The target is a HicA family toxin from Bacteria, the toxin half of a type II toxin-antitoxin system; HicA toxins typically act by cutting RNA. The binder is a nanobody, a single antibody domain of 120 residues that reaches its target mainly through three loops, CDR1, CDR2 and CDR3.

Target sequence: MFAELRKRVKKLGFRKVRQKGSHIRFVHPDGRKTTIPDHGSKDVPKGLLLKIIRYDLEMDISDFF

Starting binder sequence: QVQLQESGGGLVQAGGSLRLSCAASGSTGGFNYMGWYRQAPGKEREQVAGITGDGSPNYADSVKGRFTISRDNDTVYLQMNSLKPEDTAVYYCAAIFRSPTNPRLLRIYWGQGTQVTVSS

This is the structural model for those sequences.
């Protein structure tokens, strides 16, 4: 769910810096950035989830979960 | 394999000071980011302070002006001054390193935690 994804990135040290419409921008102090839709309990499409983890969070998928 | 050794926790009266340390070992390079998180009973883990590999510090609003993060190579220190009872929590060190087998990816390591208790 999008809400769980947002909670997870906050626990990884990302902080909300702005919101434009339904898109929330998160920034980690080390310079990593990601944008996550404010879609509440809707499921995150697998492709988007993998893109965020791999390219925005720069993490191996196994380390995220 | 990176291992984190935390120390410096304990019991202190409100207004007192503690210094936490976190030493990273088993890495072949410098860290990308190291920092401290804390978790009080019944609450979510929250970021407290961190420092990038190039020395840029950051702080949660609740600790700005009271806590100072610093580094010496792969050891990070958190100086906690003017402690309040609401600072009571288990403090966890976290370290982020580039993967040695895939440098485009990051690995995050967590310490076991150290208890900080601030009595009134």

Numbering runs sequentially along each chain, not by an antibody scheme.

The site on the target combines helix residues K11, L12, R54, L57 and D63, strand residues H28 and R32, and loop residues G13, P29, D30, E58, M59 and D60. Acids, bases and greasy side chains sit close together there. Structures and outcomes alike are computed; nobody has measured binding here. The starting binder has no reliable modelled placement on the target. Each mutant is compared with the parent, meaning the best design so far.

## Mutant 1: L105Y

Would you kindly tell me whether the L105Y variant, an edit in the binder's CDR3, is a gain or a loss for binding, in your view?

Prediction: Seemingly a gain, and a plain one. The edit is carried into the parent. L105 has no dependable contacts to compare, because the start lacks a reliable placement. In the mutant, binder Y105 lies against target E58, M59 and D60. A likely reason is that tyrosine offers a broad aromatic face for M59 and a polar hydroxyl that tolerates the neighbouring acids.

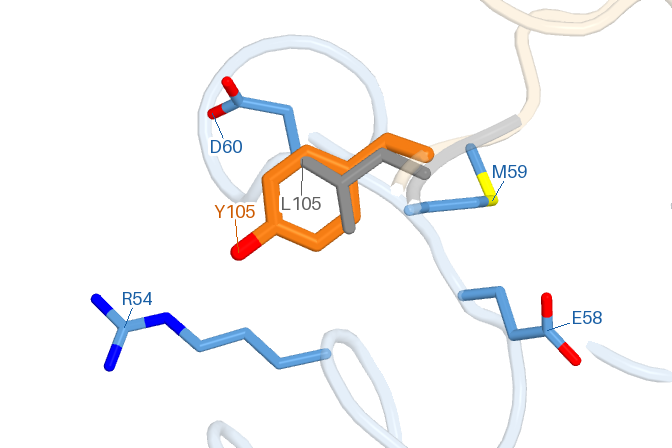
Close-up of L105Y, with the old side chain in gray, the new one in orange and target residues R54, E58, M59 and D60 in blue. Throughout, dashed lines are the polar contacts of just the one model drawn; the text counts only contacts that most of the models share.

## Mutant 2: T52A

Describe the change in predicted affinity resulting from T52A, in the binder's CDR2.

Prediction: Predicted affinity holds steady, and the parent stays as it was. In the parent, binder T52 only grazes target P29 and D30. The smaller A52 keeps no steady contact with the target at all. Presumably little is lost because little was there: a marginal contact can go without much effect on the computed ranking.

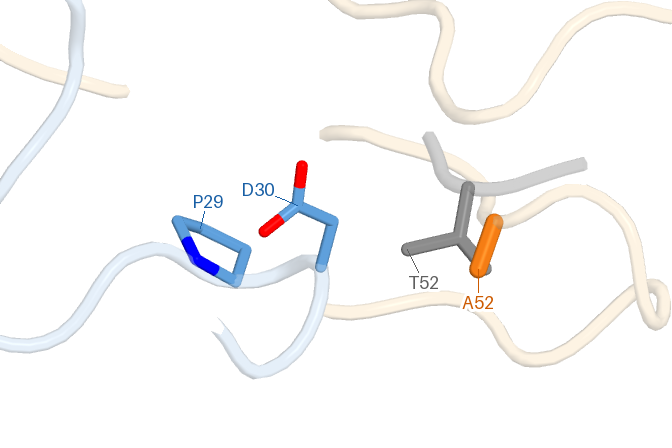
Close-up of T52A beside target residues P29 and D30.

## Mutant 3: L106Y

Suppose someone swapped in L106Y, next door to Y105 in CDR3. Would that be an upgrade for binding?

Prediction: No, a downgrade, and the parent is kept. Binder L106 nestles against target R32 and E58, while its backbone hydrogen-bonds with the backbone of E58. With Y106 the model no longer settles on a dependable placement, so the new contacts can't be read. The larger, more rigid ring may simply not fit where the leucine does.

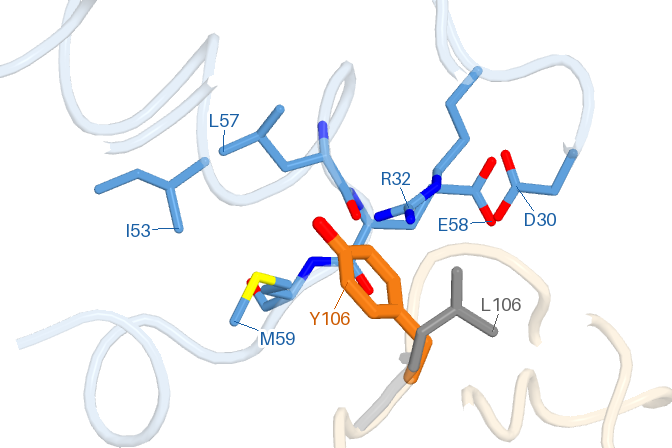
Close-up of L106Y laid onto the earlier design's pose, with target residues D30, R32, I53, L57, E58 and M59.

## Mutant 4: Y33K

Predict the outcome of Y33K, in CDR1, on complex formation with the target.

Prediction: Complex formation is predicted to be strongly disfavoured, so the parent does not change. Binder Y33 rests on target H28, P29 and D30. With K33 the predicted complex loses its reliable placement. Lysine could in principle pair with D30, but it has no aromatic face to offer H28 and P29, which may be the greater loss.

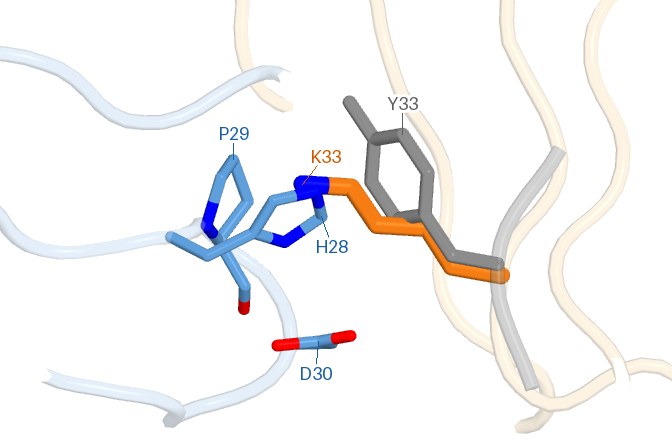
Close-up of Y33K laid onto the earlier design's pose, with target residues H28, P29 and D30.

## Mutant 5: Y105N and L106Y

Gain, loss or no change from Y105N and L106Y, made together in CDR3?

Prediction: Loss, and neither edit is kept. In the parent, Y105 covers target E58, M59 and D60, while L106 sits against R32 and E58 and shares a backbone hydrogen bond with E58. The double mutant has no dependable placement. L106Y already ranks worse alone, so this result can't show how much Y105N contributes.

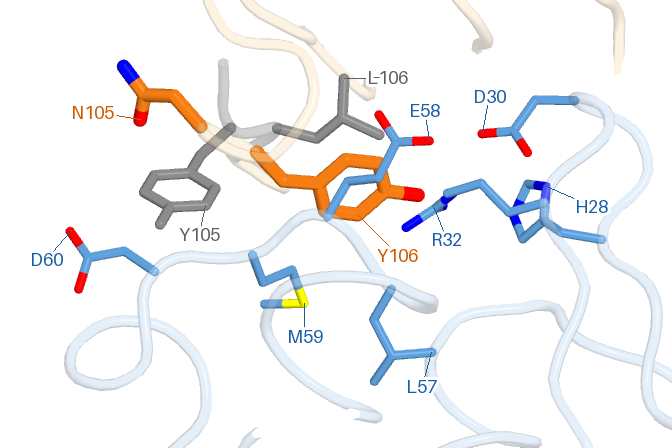
Close-up of Y105N and L106Y laid onto the earlier design's pose, with target residues H28, D30, R32, L57, E58, M59 and D60.

## Mutant 6: Y105K

Would you kindly tell me whether the Y105K variant is a gain or a loss for binding, in your view?

Prediction: Seemingly a loss, and the parent stands. This edit replaces the tyrosine that lies over target E58, M59 and D60. Two of those three are acids, so a lysine might look attractive, yet the mutant has no trustworthy modelled placement. The inference is that opposite charge alone doesn't make up for the missing aromatic surface.

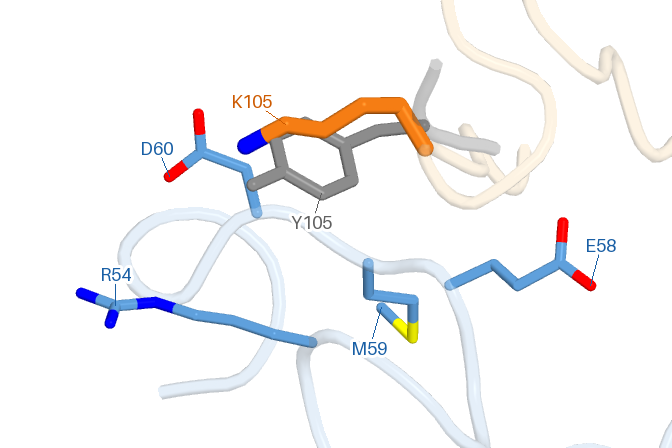
Close-up of Y105K laid onto the earlier design's pose, with target residues R54, E58, M59 and D60.

## Mutant 7: N58D

Describe the change in predicted affinity resulting from N58D, in the binder's CDR2.

Prediction: Predicted affinity holds steady, and the parent remains. Binder N58 leans on target P29. D58 keeps that contact and adds a salt bridge with target R15, yet the ranking barely moves. The contacts alone don't explain why the extra pairing brings no benefit; one possibility is that the cost of stripping water from both charges cancels it.

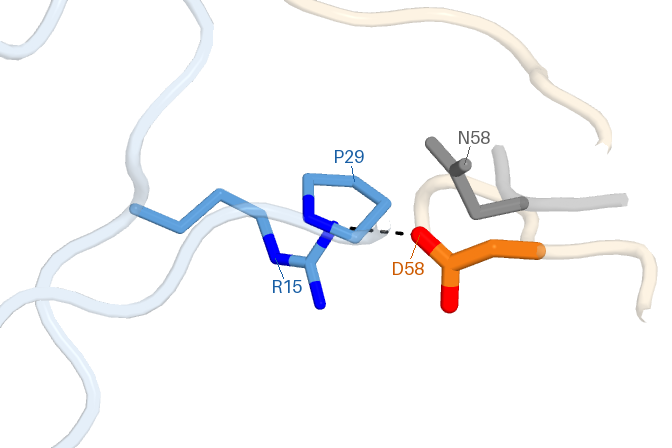
Close-up of N58D, with target residues R15 and P29.

## Mutant 8: Y33V

Suppose someone swapped in Y33V, in CDR1. Would that be an upgrade for binding?

Prediction: No, a downgrade, and a large one; the parent keeps its tyrosine. Y33 spreads over target H28, P29 and D30, whereas V33 leaves the complex without a reliable placement. Valine is greasy but small and not aromatic, so it probably can't cover the same surface. Together with Y33K, this suggests that neither charge nor greasiness alone replaces the ring.

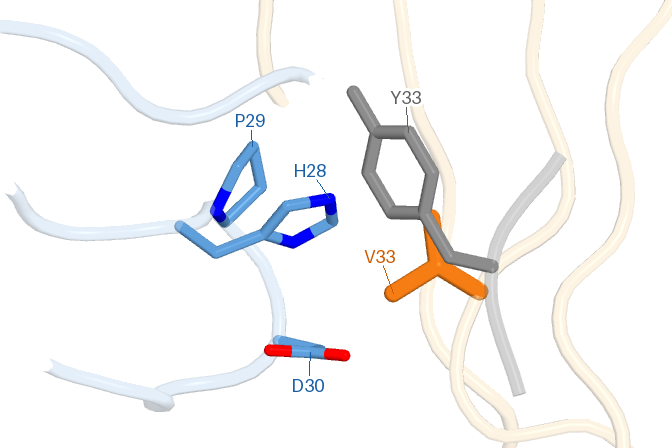
Close-up of Y33V, with target residues H28, P29 and D30.

## Mutant 9: N102Y and L106F

Predict the outcome of N102Y and L106F, both in CDR3, on complex formation with the target.

Prediction: Complex formation is predicted to be disfavoured, and neither edit is carried forward. Binder N102 just reaches target D60, while L106 fits against R32 and E58, with its backbone bonded to that of E58. The mutant's placement is not dependable. Both edits add bulky rings, which may crowd the loop, but the pair can't show which one matters more.

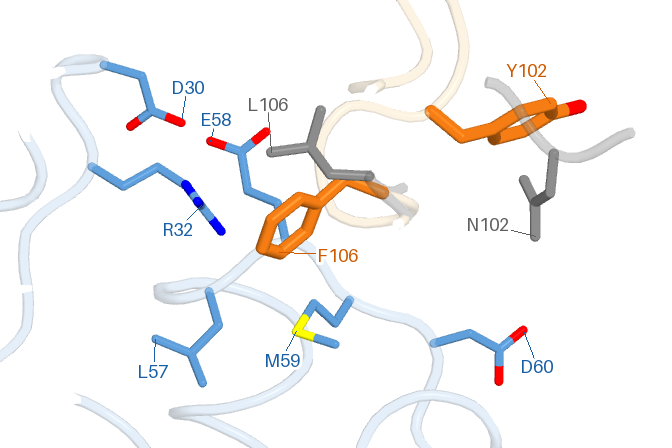
Close-up of N102Y and L106F laid onto the earlier design's pose, with target residues D30, R32, L57, E58, M59 and D60.

## Mutant 10: R104E

Gain, loss or no change from R104E, in CDR3?

Prediction: Loss, and the parent is unchanged. Binder R104 makes only a light contact with target E58, and the mutant has no reliable placement. Even so, the direction makes chemical sense: the edit swaps a positive charge for a negative one close to an acid, so repulsion probably replaces a mild attraction.

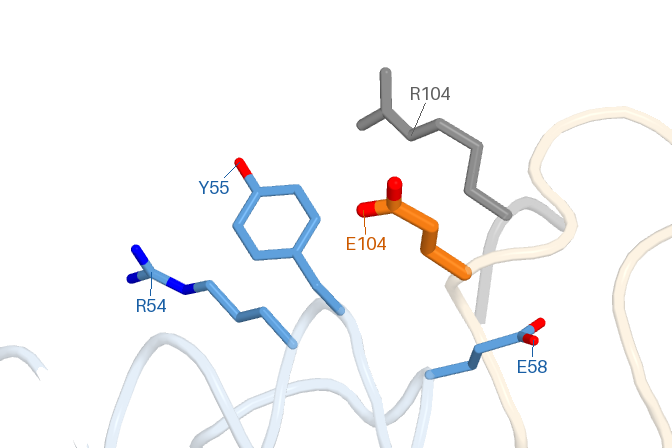
Close-up of R104E laid onto the earlier design's pose, with target residues R54, Y55 and E58.

## Mutant 11: L106Q

Would you kindly tell me whether the L106Q variant, in CDR3, is a gain or a loss for binding, in your view?

Prediction: Seemingly a loss, so L106 stays in the parent. The leucine side chain sits against target R32 and E58, and the residue's backbone hydrogen-bonds with that of E58. With Q106 the placement is no longer dependable. Glutamine is close to leucine in size but polar, so the likely problem is lost greasy character rather than bulk.

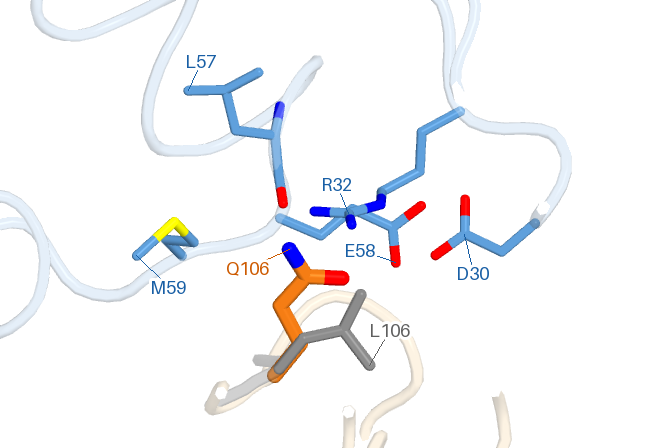
Close-up of L106Q laid onto the earlier design's pose, with target residues D30, R32, L57, E58 and M59.

## Mutant 12: I96Q

Describe the change in predicted affinity resulting from I96Q, at the start of CDR3.

Prediction: Predicted affinity holds steady, and the parent stays. I96 touches target H28, D30 and R32 only lightly. The side chain of Q96 hydrogen-bonds to the backbone of target L12 and to R32, and binder I108 gains contact with M59. Meanwhile Y33 loses its contact with D30, Y37 with G13 and the L106 side chain with E58. The gains and losses plausibly offset each other.

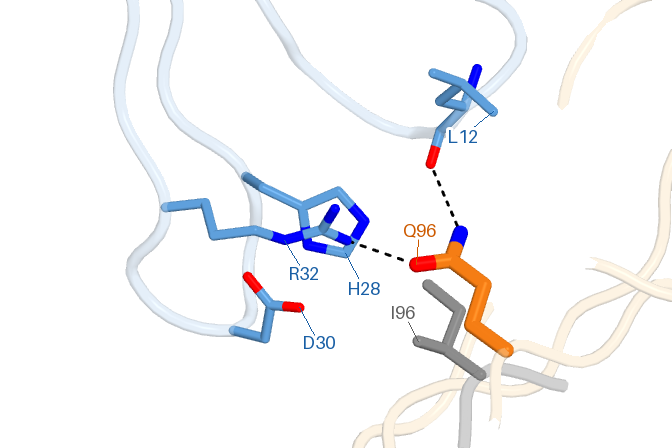
Close-up of I96Q, with target residues L12, H28, D30 and R32.

## Mutant 13: Y33W and I96Y

Suppose someone swapped in Y33W, in CDR1, and I96Y, in CDR3, together. Would that be an upgrade for binding?

Prediction: Yes, an upgrade, and both edits join the parent. W33 keeps the contacts with target H28 and D30 but not P29. Y96 replaces a light touch with firm contact on H28 and R32, and its side chain hydrogen-bonds to the backbone of L12. Binder T52 now meets D30 and Y105 reaches R54, although L106 loses side-chain contact with E58. Two larger aromatics probably cover more of the target, but the credit can't be divided between them.

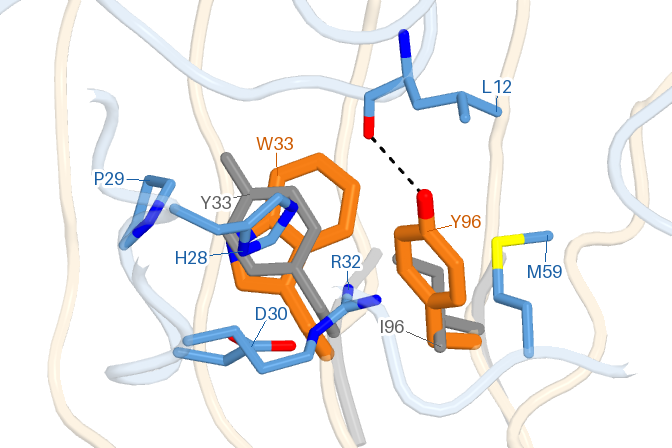
Close-up of Y33W and I96Y, with target residues L12, H28, P29, D30, R32 and M59.

## Mutant 14: R98E and Y105H

Predict the outcome of R98E and Y105H, both in CDR3, on complex formation with the target.

Prediction: Complex formation is predicted to be strongly disfavoured, and the parent keeps both original residues. R98 forms a salt bridge with target E58, and Y105 covers R54, E58, M59 and D60. The mutant has no dependable placement. Putting an acid at 98 would set like charges near each other, a likely penalty, but the share owed to Y105H is unknown.

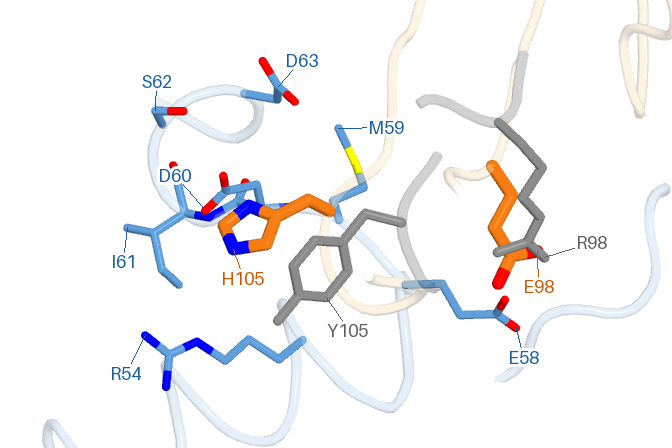
Close-up of R98E and Y105H laid onto the earlier design's pose, with target residues R54, E58, M59, D60, I61, S62 and D63.

## Mutant 15: T52K and Y96F

Gain, loss or no change from T52K, in CDR2, and Y96F, in CDR3?

Prediction: Loss, and a large one; neither edit is adopted. T52 rests on target D30, while Y96 contacts H28 and R32 and hydrogen-bonds to the backbone of L12. The mutant's placement is unreliable. Phenylalanine lacks the hydroxyl and so can't make that side-chain hydrogen bond, which may contribute, but T52K came with it and the two effects can't be separated.

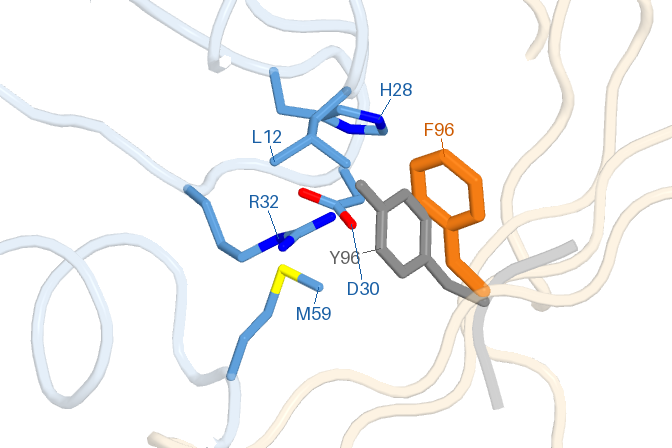
Close-up of Y96F laid onto the earlier design's pose, with target residues L12, H28, D30, R32 and M59.

## Mutant 16: N32R

Would you kindly tell me whether the N32R variant, in CDR1, is a gain or a loss for binding, in your view?

Prediction: Seemingly a gain, and the edit enters the parent. Binder N32 has a hydrogen bond to target D30. Binder R32 lies against D30, hydrogen-bonds to its backbone and forms salt bridges with both D30 and E58. It also comes near the target's own R32, a like charge. The two acids probably outweigh that repulsion.

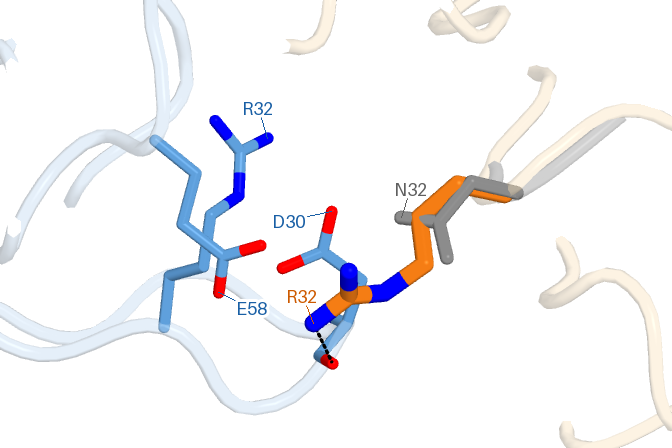
Close-up of N32R, with target residues D30, R32 and E58.

## Mutant 17: Y105N

Describe the change in predicted affinity resulting from Y105N, made alone in CDR3.

Prediction: Predicted affinity falls, and by a large margin; the parent keeps Y105. N105 still touches target M59 and D60 and gains a hydrogen bond to D60, but contact with R54 and E58 goes. Elsewhere, binder W33 and Q47 pick up P29, while R98 loses its salt bridge with E58. The small polar side chain probably can't replace the broad ring, and one new hydrogen bond doesn't compensate.

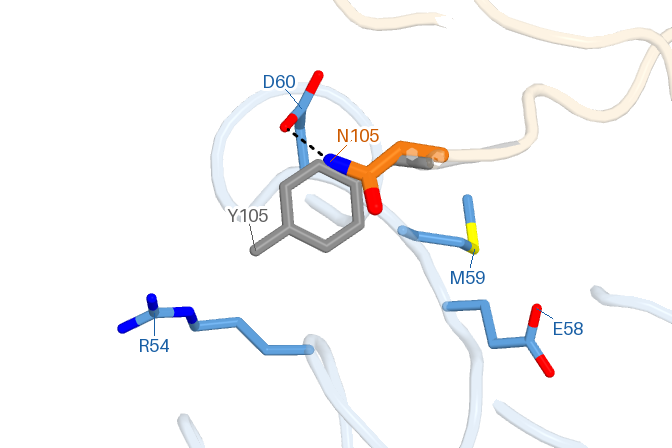
Close-up of Y105N, with target residues R54, E58, M59 and D60.

## The best design

The overall best is the parent left standing after the last mutant. It differs from the start by N32R, Y33W, I96Y and L105Y, and it ranks far better in prediction. Its modelled interface is only moderately confident.

Final binder sequence: QVQLQESGGGLVQAGGSLRLSCAASGSTGGFRWMGWYRQAPGKEREQVAGITGDGSPNYADSVKGRFTISRDNDTVYLQMNSLKPEDTAVYYCAAYFRSPTNPRYLRIYWGQGTQVTVSS

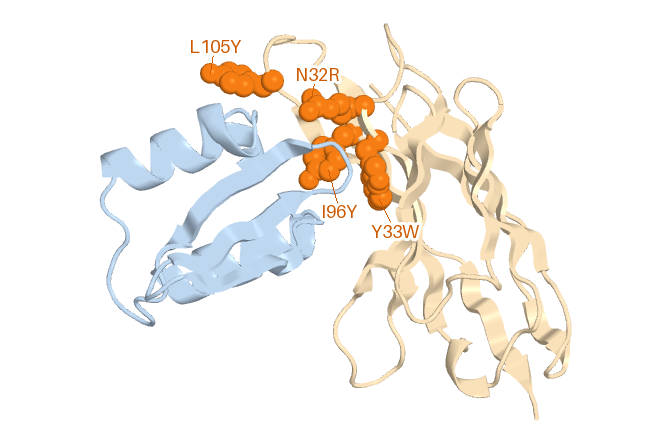
The whole final complex, with the target in pale blue, the binder in pale orange and the side chains that differ from the start as orange spheres.

## What this target wants from a binder

The predictions favor a broad aromatic at binder position 105, over target R54, E58, M59 and D60. Tyrosine outranks leucine, lysine and asparagine there; histidine was tried only alongside R98E. Position 33 also favors an aromatic against H28 and D30: lysine and valine rank far worse than tyrosine, and tryptophan does well, though only in company with I96Y. At 96, tyrosine looks promising for the same reason and with the same doubt.

Position 106 favors leucine. Glutamine and tyrosine each rank worse, as does phenylalanine when paired with N102Y, so a greasy side chain of modest size seems to suit the spot.

The target's acids favor positive partners. Arginine at 32 meets D30 and E58, and arginine at 98 pairs with E58. Glutamate at 104 ranks worse, and at 98 it appears only in a failing pair, so acids facing E58 are best avoided. Charge is no cure-all, though: lysine fails at 33 and 105, and the added salt bridge of N58D changes little.

Position 52 tolerates alanine in an earlier parent, while lysine there is clouded by Y96F. Y37, R107 and I108 also touch the target in the final model, at G13, D63 and L12, but no edit tests them. Keeping them is a cautious choice, not a demonstrated need.